Substitutions in an antibody Fv directed at a phage protein

The starting design was a 227-residue antibody Fv, modelled against a phage protein at a site formed by helices and adjoining loops.

Target sequence: MIKLEIFNKKEKKKELYEREDTSVIELEEYWKLQEKIREYINTSDDPKKTTILEMQLKFIVKLFDDENITIDFLKKNIPSKKLNDTLVSVFREISPEEYEDEDSGDEEAK

Starting design: VH: QVQLVQSGAEVKKPGASVKVSCKASGYTFTRSYMHWVRQAPGQGLEWMGYINPKSGDTKYNEKFKGKATMTSDTSASTAYMELSSLRSDDTAVYYCARPAPGNYGGLTYWGQGTTVTVSS VL: DIVMTQSPSTLSASVGDRVTITCKASQSVGFLWAWYQQKPGKAPKLLISDMSNLQSGVPSRFSGSGSGTEFTLTISSLQPDDFATYFCQQNVYSTWTFGQGTKLEIK

Numbering is sequential along each chain; binder residues are marked VH or VL, and all others belong to the target. VH Tyr104 lay against Ile37, Ile41 and Ile52, while VL Phe31 and VL Leu32 covered part of the same patch and the loop at Pro47. VH Arg31 and VH Lys54 formed salt bridges with Glu35, and both chains reached Asn42. All structures and outcomes described here are computed predictions, and none was measured in the laboratory.

Trial 1. VH Y104M replaced the CDR-H3 tyrosine that contacted Ile37, Ile41 and Ile52 and hydrogen-bonded to Gln34 and Gln56. The variant ranked far worse than the starting design, which remained the baseline. It could not be placed reliably on the target. Methionine is hydrophobic, but probably could not stand in for a rigid ring tipped with a hydrogen-bonding hydroxyl.

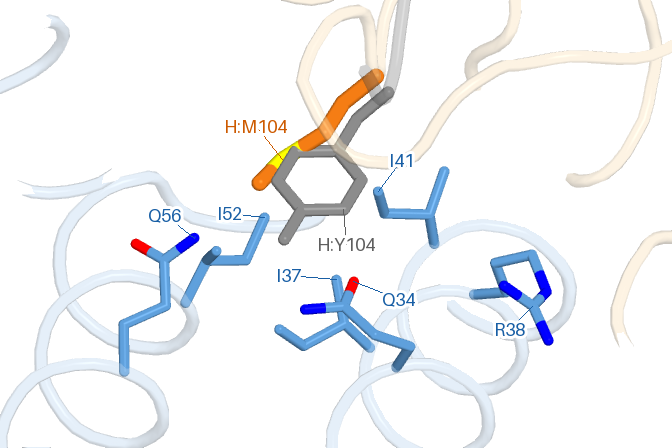
VH Y104M near Gln34, Ile37, Ile41, Ile52 and Gln56, with the old side chain gray, the new one orange and target residues blue. Here and below, any dashes link polar atoms that lie close in one sampled model; the description keeps to bonds found in a majority of the models.

Trial 2. VH Y33E changed a CDR-H1 tyrosine that rested on Arg38 and Asn42 and hydrogen-bonded to Glu39. The modelled interface improved, and the substitution entered the baseline. The glutamate stayed against Arg38 and hydrogen-bonded to Asn42, while gains elsewhere included a salt bridge from VH Arg98 to Glu98. A negative charge plausibly suited the surroundings of Arg38, although the more distant changes may have contributed.

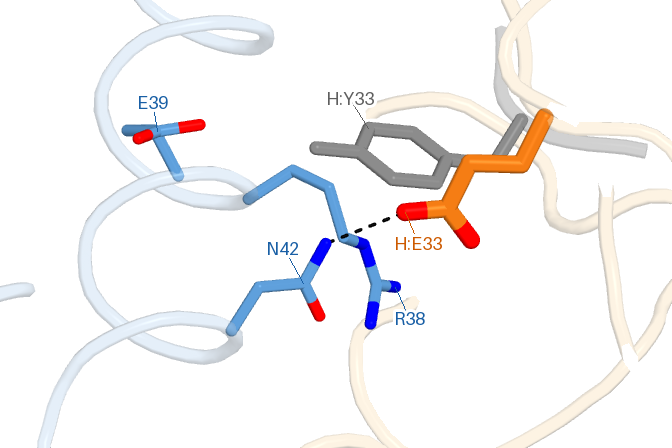
VH Y33E with target residues Arg38, Glu39 and Asn42.

Trial 3. VH R31V exchanged a CDR-H1 arginine that lay against Trp31 in this baseline. The change was predicted to destabilize the complex severely and was dropped. No dependable binding geometry emerged, so it can only be inferred that valine lacked the reach or charge this site favored.

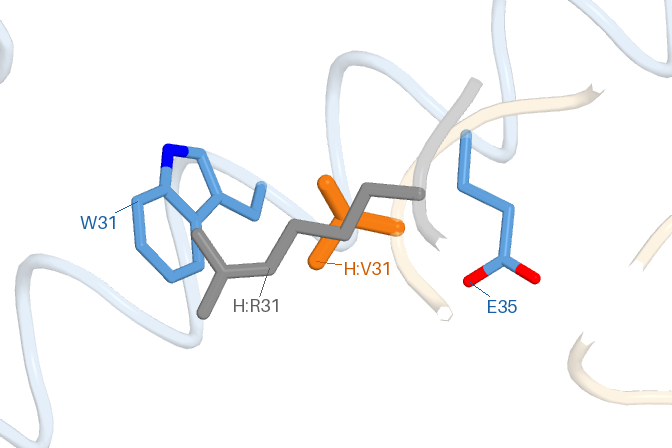
VH R31V beside target residues Trp31 and Glu35.

Trial 4. VL Y93Q altered a CDR-L3 tyrosine that contacted Asp45 and hydrogen-bonded to its backbone. The ranking was essentially unchanged, and the baseline stood. Glutamine only grazed Asp45, suggesting that the tyrosine's contacts had contributed little.

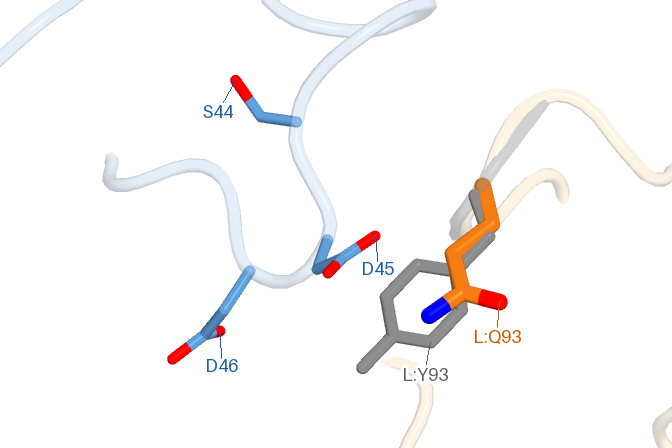
VL Y93Q with target residues Ser44, Asp45 and Asp46.

Trial 5. VL S56H replaced a CDR-L2 serine in marginal contact with Asp101. Predicted binding stayed about the same, and serine was kept. Histidine settled against Arg92, but other contacts disappeared, including a salt bridge from VL Asp50 to Lys49. The gain and losses may have cancelled.

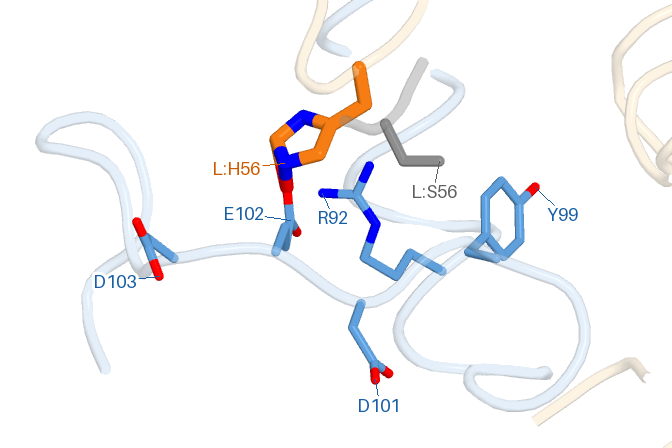
VL S56H among target residues Arg92, Tyr99, Asp101, Glu102 and Asp103.

Trial 6. VL F31W enlarged the CDR-L1 ring that touched Pro47, Lys48, Lys49 and Ile52. The variant ranked about level with the baseline and was not retained. Tryptophan hydrogen-bonded to the Pro47 backbone and kept the other three partners, while CDR-L2 lost contacts with Ile52, Asn84 and Tyr99. Either aromatic ring apparently served this surface.

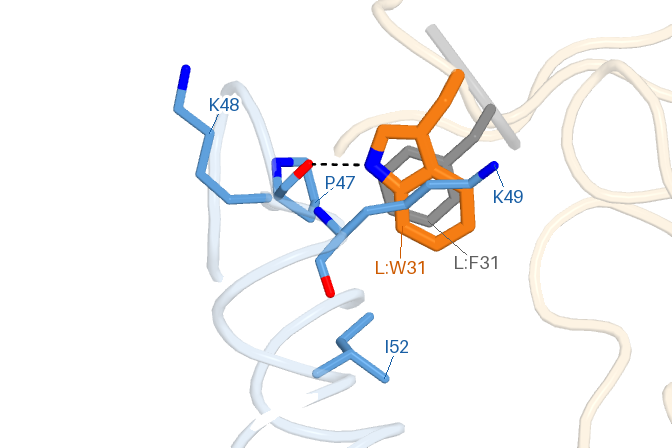
VL F31W with target residues Pro47, Lys48, Lys49 and Ile52.

Trial 7. VL Y93K put lysine in place of the tyrosine that touched Asp45 and bonded to its backbone. This was predicted to strengthen binding and was carried forward with VH Y33E. Lysine lay along Asp45 and formed a salt bridge with it. Since uncharged glutamine had made no clear difference, the complementary charge was the likely source of the gain.

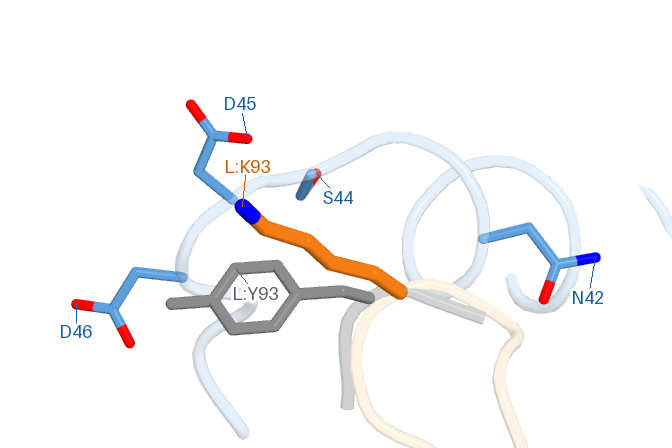
VL Y93K near target residues Asn42, Ser44, Asp45 and Asp46.

Trial 8. VL S94G removed the side chain of a CDR-L3 serine that contacted and hydrogen-bonded to Asn42. The resulting design ranked better and became the baseline. Glycine made a backbone-to-backbone hydrogen bond with Asn42, and the backbones of VH Asn103 and VH Tyr104 gained hydrogen bonds to Arg38. Its small size and flexibility may have let both CDR3 loops seat more closely on the helix.

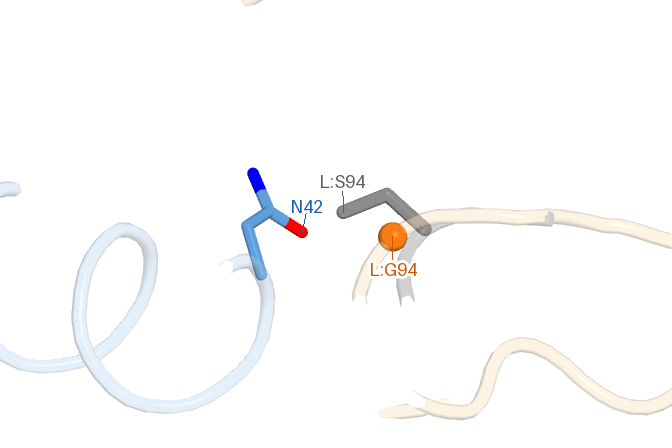
VL S94G beside target residue Asn42.

Trial 9. VH R31V was applied to the updated baseline, where the arginine both touched Trp31 and formed a salt bridge with Glu35. The modelled interface deteriorated, so arginine stayed. Valine kept the Trp31 contact, joined by VH Thr28, but the salt bridge was lost, as was a hydrogen bond from VH Tyr109 to the Glu97 backbone. Together with trial 3, this suggested that a short nonpolar side chain could not replace a long, charged one here.

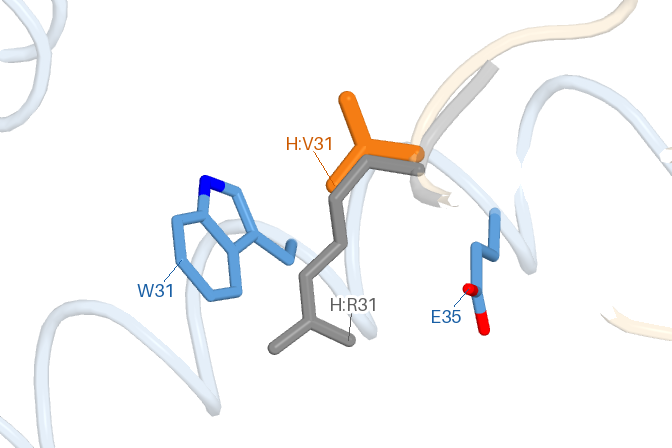
VH R31V with target residues Trp31 and Glu35.

Trial 10. VL S56E replaced the CDR-L2 serine, which by now hydrogen-bonded to Asp101. The substitution was predicted to weaken binding and was set aside. Glutamate formed a salt bridge with Arg92 but sat close to the negatively charged Asp101, and VH Tyr109 again lost its bond to Glu97. Repulsion and lost hydrogen bonds probably outweighed the new ion pair.

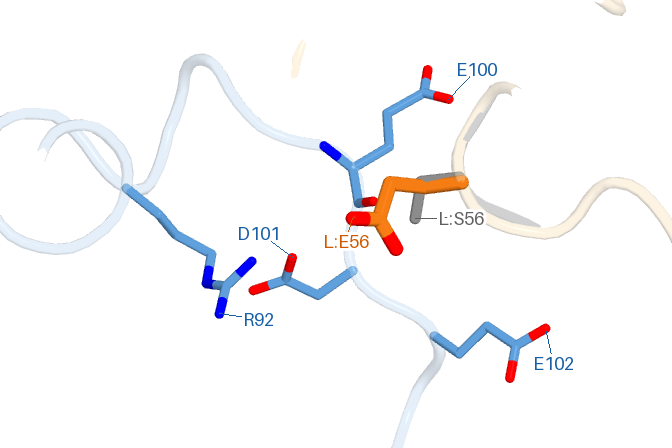
VL S56E among target residues Arg92, Glu100, Asp101 and Glu102.

Trial 11. VL K93T exchanged the lysine that contacted Thr43 and formed a salt bridge with Asp45. The modelled interface deteriorated sharply, and lysine was retained. Threonine made no consistent contact with the target, and CDR-H3 lost hydrogen bonds to Arg38 and Glu97, although VL gained contacts elsewhere. A short, neutral side chain presumably could not hold the loop at Asp45.

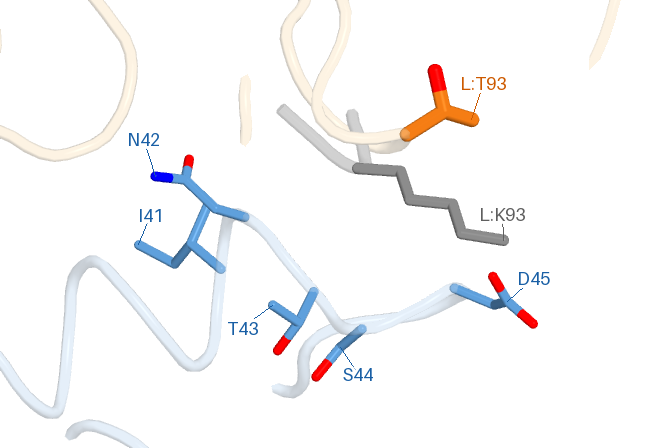
VL K93T alongside the target segment from Ile41 to Asp45.

Trial 12. VL G94E added an acidic side chain where glycine had bonded backbone to backbone with Asn42. This variant ranked far worse and was discarded. Glutamate touched Asn42 without that hydrogen bond, and VH Pro99, VH Asn103 and VH Tyr104 all lost interactions with Arg38. The added bulk likely disturbed how the Fv sat on the helix.

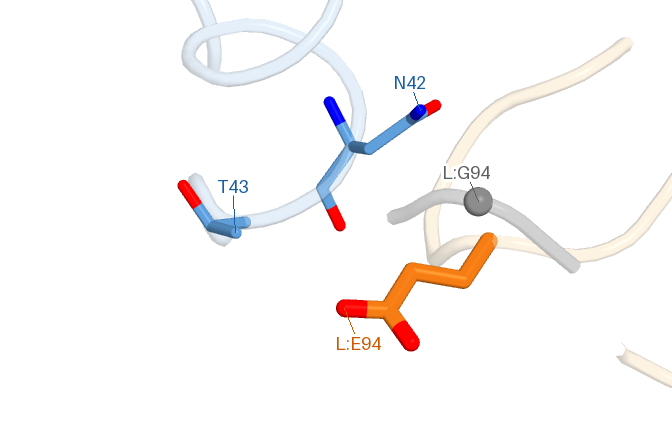
VL G94E with target residues Asn42 and Thr43.

Trial 13. VH Y109T changed a CDR-H3 tyrosine that lay against Glu98 and hydrogen-bonded to the backbones of Glu97 and Glu98. The predicted stability of the complex hardly moved, leaving the baseline as it was. Threonine instead contacted and hydrogen-bonded to Glu102, while VH Tyr104 shifted some of its contacts. This acidic stretch appeared to offer alternative partners of similar value.

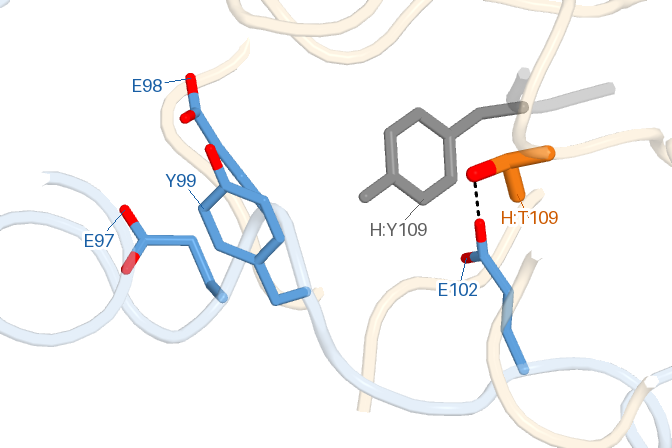
VH Y109T near target residues Glu97, Glu98, Tyr99 and Glu102.

Trial 14. VH G26Y introduced a ring at a CDR-H1 glycine that only brushed Glu97. No appreciable change in ranking followed, and glycine was kept. Tyrosine made equally faint contact, probably because the position lay at the rim of the interface.

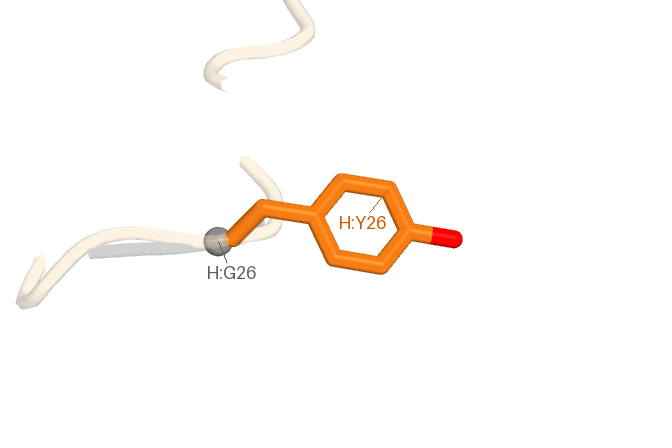
VH G26Y, with no target residue near enough to be drawn.

Trial 15. VL G94H placed histidine at the glycine whose backbone paired with that of Asn42. It was predicted to destabilize the complex greatly and was not adopted. Histidine hydrogen-bonded to Asp45 and the backbones of Asn42 and Ser44, and touched Thr43. However, VL Lys93 lost its salt bridge, VL Phe31 left Pro47, and VL Leu32 left Ile41. As with glutamate, a larger residue here seemed to displace more valuable interactions nearby.

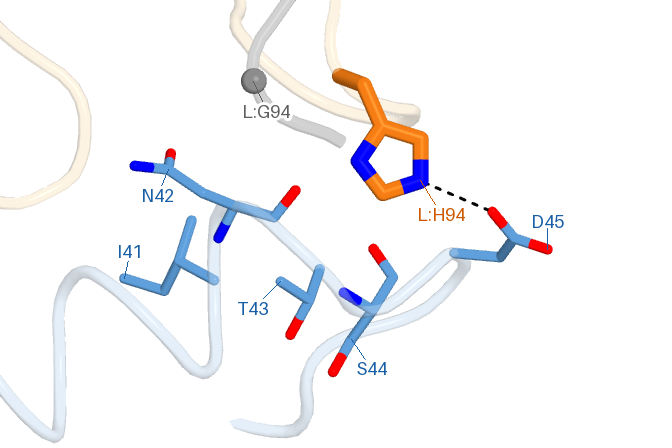
VL G94H alongside the target segment from Ile41 to Asp45.

The best design overall was the baseline set in trial 8, carrying VH Y33E, VL Y93K and VL S94G. It ranked far better than the starting design, and its interface was predicted with confidence.

Final design: VH: QVQLVQSGAEVKKPGASVKVSCKASGYTFTRSEMHWVRQAPGQGLEWMGYINPKSGDTKYNEKFKGKATMTSDTSASTAYMELSSLRSDDTAVYYCARPAPGNYGGLTYWGQGTTVTVSS VL: DIVMTQSPSTLSASVGDRVTITCKASQSVGFLWAWYQQKPGKAPKLLISDMSNLQSGVPSRFSGSGSGTEFTLTISSLQPDDFATYFCQQNVKGTWTFGQGTKLEIK

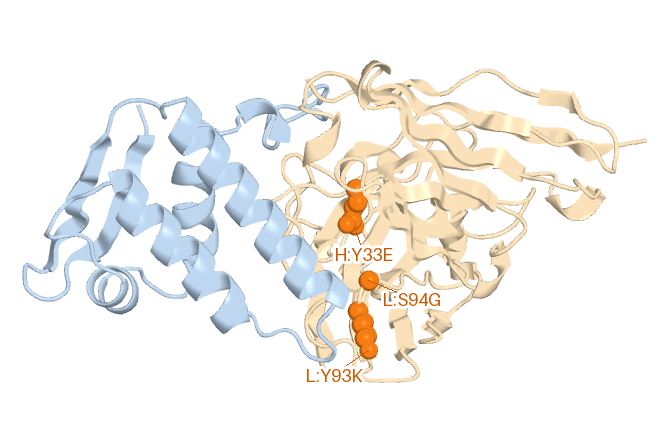
The final complex, with the target pale blue, the binder pale orange and the side chains that differ from the start as orange spheres.

Overall, the predictions favored a binder with tyrosine at VH 104, covering Ile37, Ile41 and Ile52 while bonding to Gln56, and an aromatic ring at VL 31 alongside it. Around this patch they favored complementary charges: VH Arg31 at Trp31 and Glu35, VH Glu33 at Arg38 and Asn42, and VL Lys93 at Asp45. At VL 94 they preferred glycine, whose backbone met that of Asn42. VH 26 and VH 109 tolerated the substitutions tried. The changes to avoid, according to the models, were loss of the VH 104 tyrosine, short neutral side chains at VH 31 or VL 93, an acid at VL 56 beside Asp101, and bulk at VL 94, even when it added contacts of its own.